The starting design was an 88-residue minibinder placed against a GAF domain-containing protein from Flavobacteriales. All structures and outcomes described here were computed; none was measured in an experiment.

Target sequence: MLQEAKHQEIQLKAIQIIDKNLSMREKQKAICTLLRSEIRHYDWVGFYMKDAEKDELVLGQFEGEPTGHKRIPFGKGICGEGAIQKRTINVSDVSAVDNYIACSIETKSELVVPIMDGDRFIGQIDVDSHTPSAFNIRDERLLEAICKRLAEYY
Starting design: MIEVNYLPEELLSDERVLELIEEAAEEARARGYRYMVIAFLDEEGRIVDNVIFRFRDGRSGPFALARVRPRRVRSAEELREALREIFR

In silico complex, binder last:
Amino acid sequence: MLQEAKHQEIQLKAIQIIDKNLSMREKQKAICTLLRSEIRHYDWVGFYMKDAEKDELVLGQFEGEPTGHKRIPFGKGICGEGAIQKRTINVSDVSAVDNYIACSIETKSELVVPIMDGDRFIGQIDVDSHTPSAFNIRDERLLEAICKRLAEYY
Amino acid sequence: MIEVNYLPEELLSDERVLELIEEAAEEARARGYRYMVIAFLDEEGRIVDNVIFRFRDGRSGPFALARVRPRRVRSAEELREALREIFR
């Protein structure tokens, strides 16, 4: 049974990873591993970071099946829309979204949460599930807490 | 394997609710679904909670989905009706 206490425990573990003396690459990878191991319906977890010069997202660390979407223009798909809106986007049914990129035919729902330094978009965490309607408010709060803490180290 | 995430508190005191959810899950499994999901929505349609049954690991497959607004489902029988709609 997934409970608020479980999400709070996962959040604590993620914050402990973020606060370690690790490279950002190592932090991202460890967070992806943690989330996938703790939450069974998180079928893909990855980071997309803003390119230094272009309005594009560049794939960072991830866990799950490899993707061909290593670069995503702003505004393209759910991830690219997240970079434009700069807020949490929770899609319960990806087939109902006109502006989505099919990263995997098996994906049914997707949660995207930005990493923000004030108003500056740094990047985002992207979580896919093969389960429709997979992400509730506690999932949003967990990822938002992770991204807020990560932003402090940019 | 059955993974149950949350039941709304206003329905938890009714043991019949648990039986209905388990019956729906068994029917979904028997029909060959890989997942069954009950999403509980607020008035704006946001998912405030959900119940997820994964009947086997691995790739996605057919799923059964119910979207329920708990403030508009006041009894186990109303929940039964909502869940029954996913199998028509």

The starting design sat mainly on the target loop from His130 to Asn136. Binder Ile47 lay against Ser133 and Asn136 and shared a backbone hydrogen bond with Ile137. Asn50 used its side chain to hydrogen-bond the backbone of Ser133 and Ala134 and also bonded to Asn136, while Ile52 rested on His41, Thr131 and Ala134. Two charged contacts flanked this patch: binder Asp49 with target Arg138, and binder Arg54 with target Asp43. Arg54 also covered His41 and hydrogen-bonded the backbone of Arg40. At the edges, Tyr35 met His130, Phe63 met Lys108, and Arg59 formed a salt bridge with Glu65.

## Variant 1

The first variant was p.Tyr6Met/p.Ile47Gln/p.Ser60Thr/p.Phe63Glu. It was strongly disfavored by the calculation, and the starting design remained the working design. Tyr6, in strand 1, had made no steady contact, and loop residue Ser60 only grazed target Glu106. The other two swaps replaced hydrophobic side chains that did touch the target: Ile47 at Ser133 and Asn136, and Phe63 at Lys108. The variant had no reliable modelled placement, so its new contacts cannot be read. Putting polar glutamine where isoleucine had been may have contributed, but the four swaps were not separated.

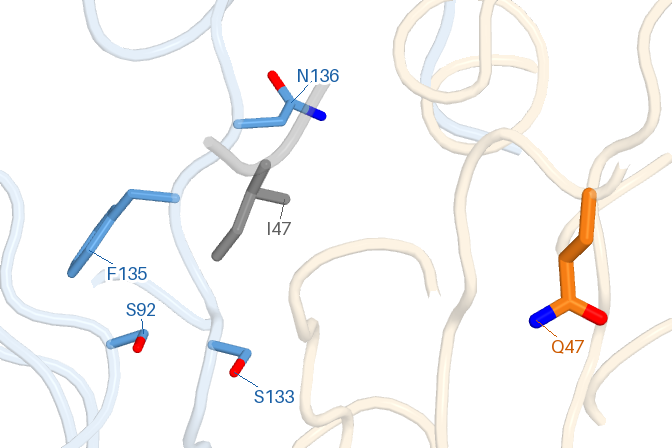
Close-up of p.Ile47Gln laid onto the earlier design's pose, with the old side chain gray, the new one orange, and target residues Ser92, Ser133, Phe135 and Asn136 blue. The close-ups each come from a single predicted structure, whose polar contacts are dashed; the text counts only contacts that most of the models share.

## Variant 2

Next came p.Asn5Leu/p.Tyr35Arg. Predicted affinity fell sharply, and the working design was unchanged. Asn5, in strand 1, had no steady target contact, whereas the aromatic ring of loop residue Tyr35 lay against target His130. Again the model gave no dependable placement, so the contacts do not explain the result or show which swap mattered.

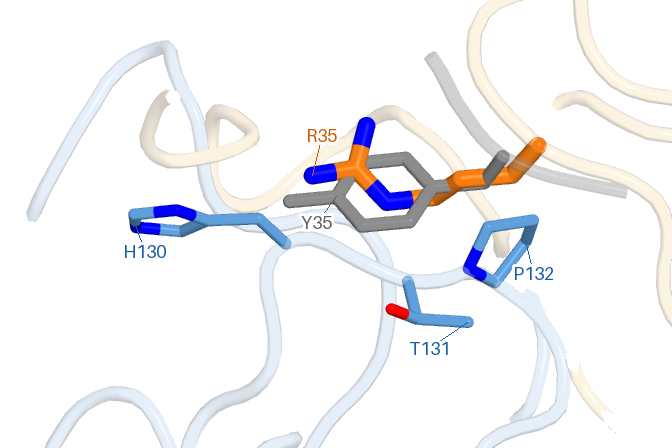
Close-up of p.Tyr35Arg laid onto the earlier design's pose, with target residues His130, Thr131 and Pro132.

## Variant 3

The same two swaps returned with two more: p.Glu3Asp/p.Asn5Leu/p.Tyr35Arg/p.Met36Phe. This variant was predicted to strengthen binding greatly, and all four swaps were carried forward. None of them gained a steady contact of its own; Arg35 touched His130 only lightly. Instead, the whole binder shifted. In the new pose the backbones of Arg56 and Ala64 hydrogen-bonded target Arg40 and Lys108, and Val68 rested on Pro132. The gain probably came through this repositioning. The difference from the previous variant lay in p.Glu3Asp and p.Met36Phe, acting singly or together alongside the other two.

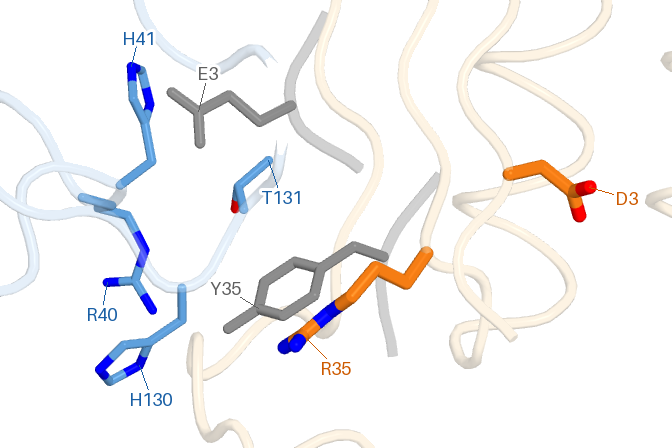
Close-up of p.Tyr35Arg and p.Glu3Asp, with target residues Arg40, His41, His130 and Thr131.

## Variant 4

From this new working design, the swaps were p.Leu18Met/p.Arg35Asn/p.Val48Leu/p.Asp49Ser. The set was expected to reduce affinity severely, so none was kept. Helix residue Leu18 had brushed target Met1, Arg35 had brushed His130, and Val48 had lightly touched Asn136, Ile137 and Arg138. The firmest contact at stake was the salt bridge from Asp49, in strand 3, to target Arg138. Serine carries no charge and cannot replace it, which may have contributed, although the variant had no trustworthy pose and its swaps came as a group.

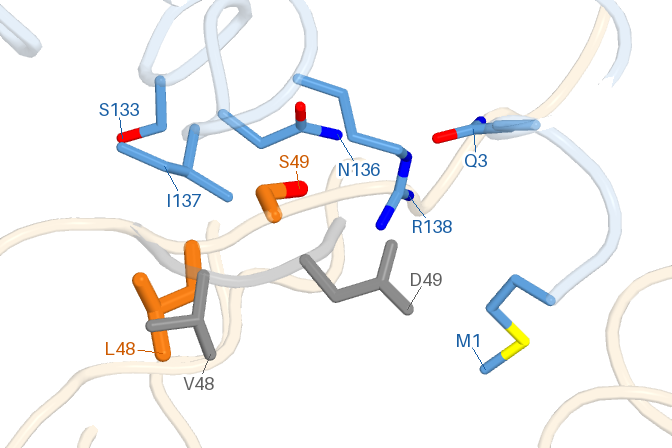
Close-up of p.Asp49Ser and p.Val48Leu laid onto the earlier design's pose, with target residues Met1, Gln3, Ser133, Asn136, Ile137 and Arg138.

## Variant 5

Position 35 was revisited in p.Arg35Asn/p.Phe55Glu. The pair was favored by the calculation by a clear margin, and both swaps joined the working design. Asn35 gave up the light touch on His130, and residue 55, in a loop, had no steady target contact as either phenylalanine or glutamate. The modelled contacts therefore do not account for the gain, nor do they divide it between the two swaps.

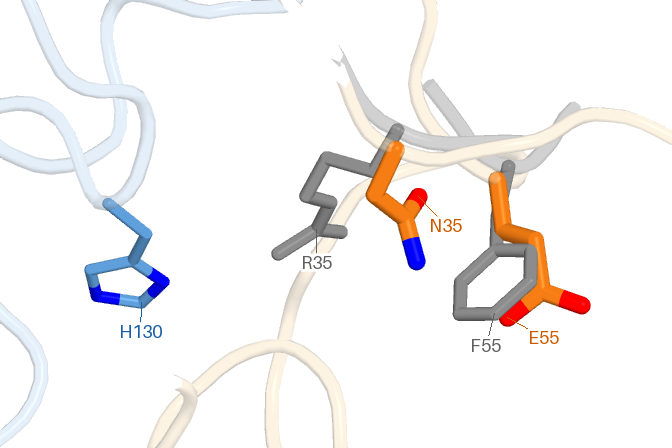
Close-up of p.Arg35Asn and p.Phe55Glu, with target residue His130.

## Variant 6

The next variant, p.Arg54Trp/p.Glu55Ser, was predicted to weaken binding, and the working design stood. Loop residue Arg54 had been one of the busiest in the interface, with a salt bridge to Asp43, hydrogen bonds to Thr131 and the backbone of Arg40, and contact with His41. Trp54 kept only contact with Arg40. Contacts from Val37 to Pro132 and from Ile52 to Ala134 also disappeared, while Ser55 grazed Arg40 and Asp49 gained contact with target Leu2. Tryptophan has no charge to pair with Asp43, a likely part of the loss.

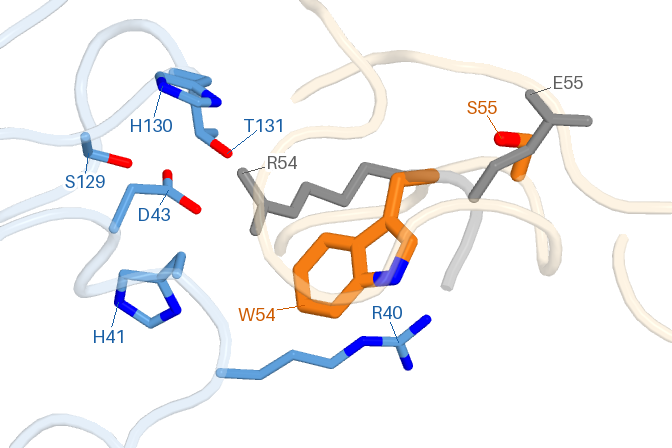
Close-up of p.Arg54Trp and p.Glu55Ser, with target residues Arg40, His41, Asp43, Ser129, His130 and Thr131.

## Variant 7

With p.Ile21Gln/p.Ile47Met, the complex was predicted to be strongly destabilized, and neither swap was retained. Met47 kept isoleucine's contacts with Ser133 and Asn136 and its backbone bond to Ile137, and it added Phe135. Residue 21, in helix 2, touched nothing on the target before or after. The pose nevertheless moved: Ile2 and Val4 left Pro132, and Tyr6 lost a hydrogen bond to Ser133. New contacts from Asp57 to His130 and from Arg59 to Glu65 and Glu106 evidently did not compensate. The losses along strand 1 fit the decline, but do not reveal which swap caused it.

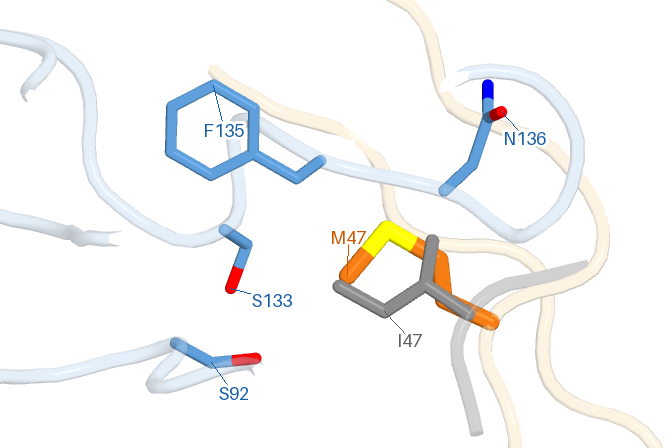
Close-up of p.Ile47Met, with target residues Ser92, Ser133, Phe135 and Asn136.

## Variant 8

Four positions changed in p.Ile2Met/p.Leu18Gly/p.Phe63Arg/p.Leu65Val. Predicted affinity stayed essentially level, and the working design was kept. In strand 1, Met2 held the contact with Pro132 and reached Lys108 as well. Leu18 had no steady contact to lose. In the loop, Arg63 exchanged Phe63's contact with His130 for a faint one with Lys108, and Val65 no longer reached Ile105. Methionine and isoleucine are both hydrophobic, which may be why Pro132 stayed covered.

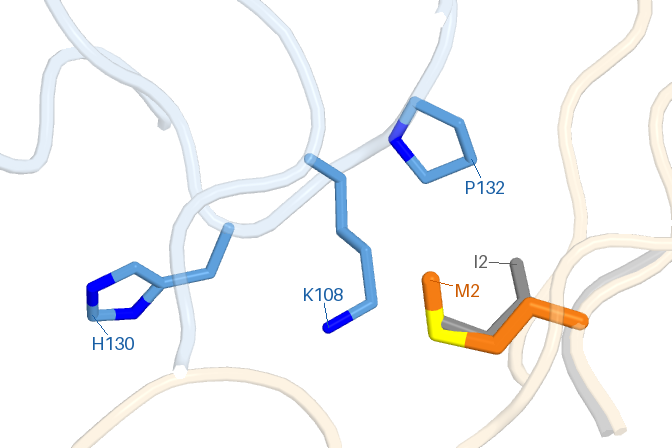
Close-up of p.Ile2Met, with target residues Lys108, His130 and Pro132.

## Variant 9

A proline entered the loop in p.Ile47Pro/p.Gly58Phe. The calculation disfavored this pair, and the working design was unaltered. Pro47 retained Asn136 and the backbone bond to Ile137 but lost Ser133. Phe58 turned a slight touch on His130 into a fuller contact, without rescuing the prediction. Proline's smaller side chain may have filled the site less well than isoleucine.

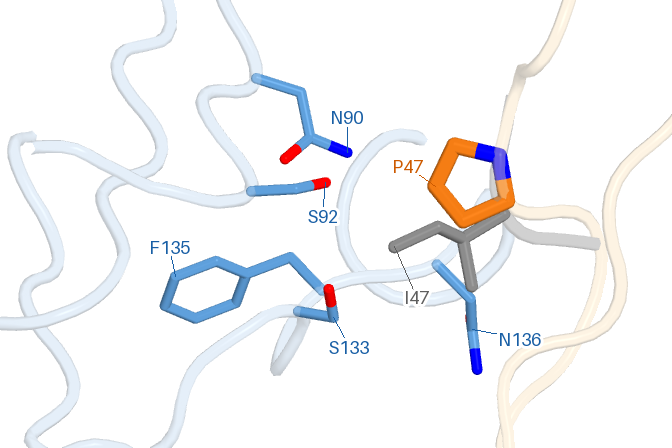
Close-up of p.Ile47Pro, with target residues Asn90, Ser92, Ser133, Phe135 and Asn136.

## Variant 10

The swaps p.Val51Tyr/p.Arg59Gln were predicted to leave affinity about where it was, so the working design continued. Residue 51, in strand 3, faced no steady target contact with either side chain. Arg59 had only skimmed His130; Gln59 did the same and also skimmed Glu106. Val37 lost its contact with Pro132. Because Arg59 was making so little contact, removing its charge may have cost little.

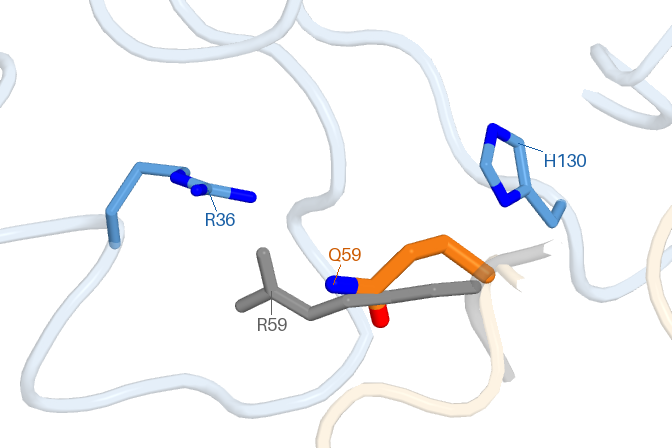
Close-up of p.Arg59Gln, with target residues Arg36 and His130.

## Variant 11

Four swaps were combined in p.Ile21Leu/p.Ile52Thr/p.Arg56His/p.Ala64Glu. A steep drop in affinity was predicted, and none was adopted. Ile52, in strand 3, had covered His41, Thr131 and Ala134. Ala64 had touched Glu106 and hydrogen-bonded Lys108 through its backbone, while Arg56 only brushed Arg40. No reliable pose emerged to show what replaced these contacts. Threonine is smaller and more polar than isoleucine, a possible factor, though one of four.

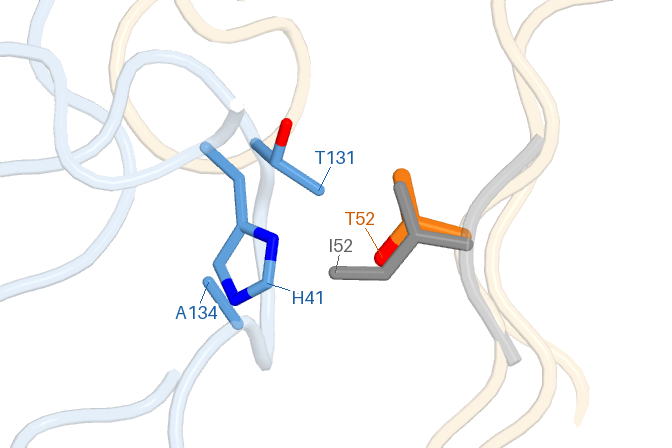
Close-up of p.Ile52Thr laid onto the earlier design's pose, with target residues His41, Thr131 and Ala134.

## Variant 12

Two loop residues became glutamine in p.Arg56Gln/p.Leu65Gln. The calculation neither favored nor disfavored the variant appreciably, and the working design remained. Gln56 brushed Arg40 much as arginine had, while Gln65 lost Ile105. Elsewhere, Arg59 gained a salt bridge with Asp43 and a backbone hydrogen bond to His130, and Phe63 met Thr131. These gains may have offset the lost hydrophobic contact.

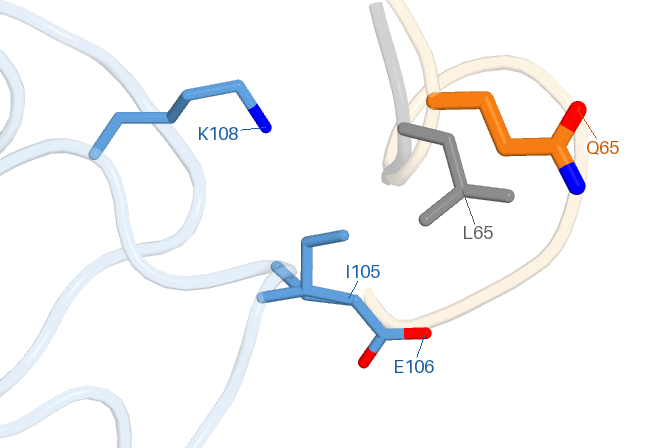
Close-up of p.Leu65Gln, with target residues Ile105, Glu106 and Lys108.

## Variant 13

Position 52 was tested again in p.Ile52Leu/p.Arg56Ser/p.Phe63Met/p.Leu65Val. Predicted affinity barely moved, and the working design was retained. Leu52 reproduced all three of isoleucine's contacts, with His41, Thr131 and Ala134. Ser56 still grazed Arg40, Val65 still met Ile105, and Met63 traded His130 for a light touch on Lys108. Val68 gained Asp93. Leucine and isoleucine are similar in size and both hydrophobic, which probably explains why the central contact survived.

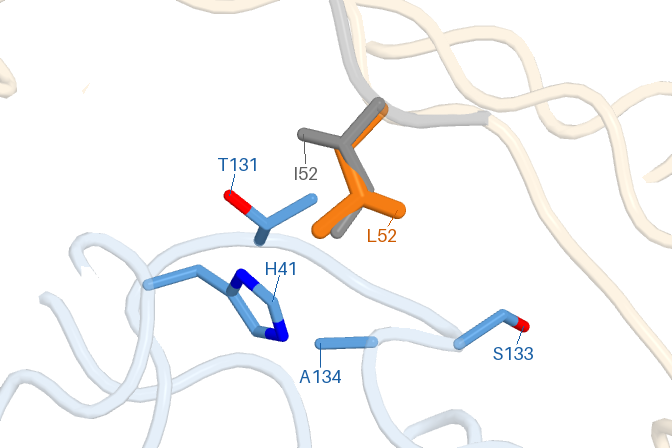
Close-up of p.Ile52Leu, with target residues His41, Thr131, Ser133 and Ala134.

## Variant 14

The pair p.Val4Ile/p.Asp57Lys was expected to reduce affinity, and neither swap was carried forward. Ile4, in strand 1, kept valine's contact with Pro132. Loop residue Asp57 had made no steady contact; Lys57 came lightly against target Arg36 and Arg40. Placing a positive charge beside two arginines may have been unfavorable, though the swaps were not tested apart.

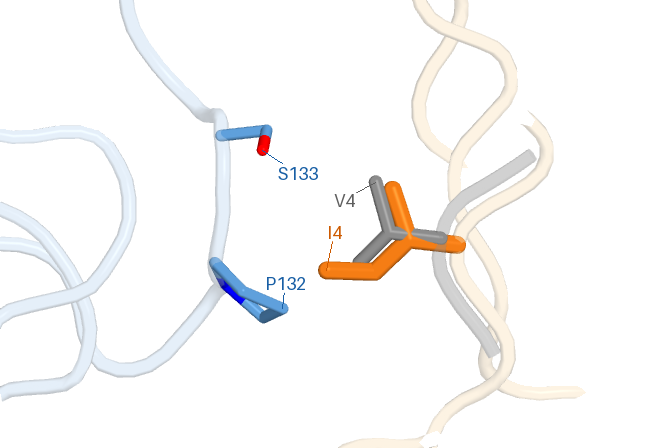
Close-up of p.Val4Ile, with target residues Pro132 and Ser133.

## Variant 15

The last variant was p.Leu18Asn/p.Ile21Leu/p.Asn50Thr/p.Ala64Thr. It was predicted to weaken binding severely, leaving the working design in place. Thr50, in strand 3, kept a hydrogen bond to Asn136 but lost those to the backbone of Ser133 and Ala134. Thr64 touched Ile105 and Glu106 without the backbone bond to Lys108. Arg54 lost the Arg40 backbone, which Arg59 picked up along with a salt bridge to Asp43. Threonine lacks asparagine's amide group, a plausible reason for the lost bonds at position 50, but the other swaps may share the blame.

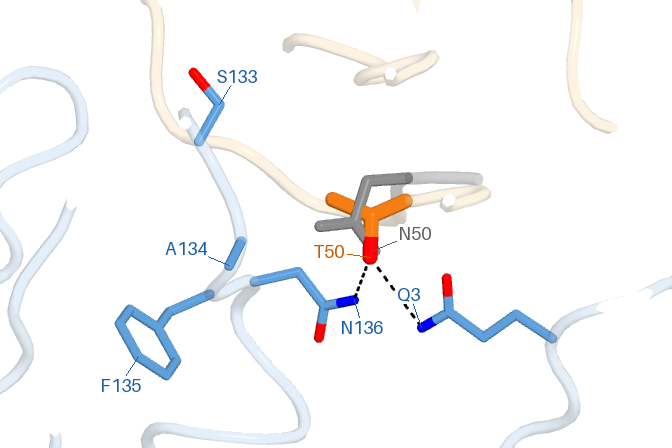
Close-up of p.Asn50Thr, with target residues Gln3, Ser133, Ala134, Phe135 and Asn136.

## Best design and what the target favors

The best design overall was the one reached at Variant 5. It differed from the start by p.Glu3Asp/p.Asn5Leu/p.Tyr35Asn/p.Met36Phe/p.Phe55Glu and was predicted to bind far more strongly.

Final design: MIDVLYLPEELLSDERVLELIEEAAEEARARGYRNFVIAFLDEEGRIVDNVIFRERDGRSGPFALARVRPRRVRSAEELREALREIFR

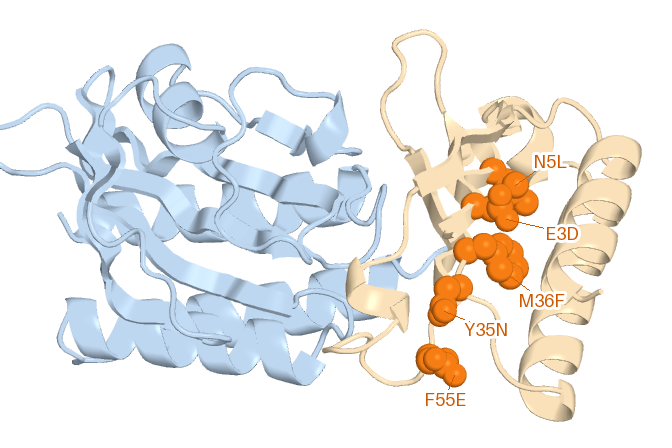
The whole final complex, with the target pale blue, the binder pale orange, and the side chains that differ from the start shown as orange spheres.

For this target, the predictions favor a binder that covers the His130 to Asn136 loop with hydrophobic side chains and hydrogen-bonds its backbone. At position 52, isoleucine or leucine suited the patch of His41, Thr131 and Ala134; threonine appeared only in a failed group. Isoleucine remained the best choice tried at 47, and asparagine at 50, where threonine lost backbone contacts. Small hydrophobic residues at 2 and 4 served Pro132, and methionine at 2 was tolerated.

Charge matters at the flanks. The predictions favor arginine at 54, facing Asp43 and Arg40, and support keeping an acid at 49 opposite Arg138, though the evidence at 49 comes from a grouped variant. Added positive charge near Arg36 and Arg40 is best avoided, with similar caution. Positions 56, 63 and 65 accepted several side chains, but glutamate at 63 and histidine at 56 occurred only in failed groups. Changes at Ala64 and Ile21 also appeared only in variants that fared much worse, so leaving both alone is the safer course, even though Ile21 never touched the target.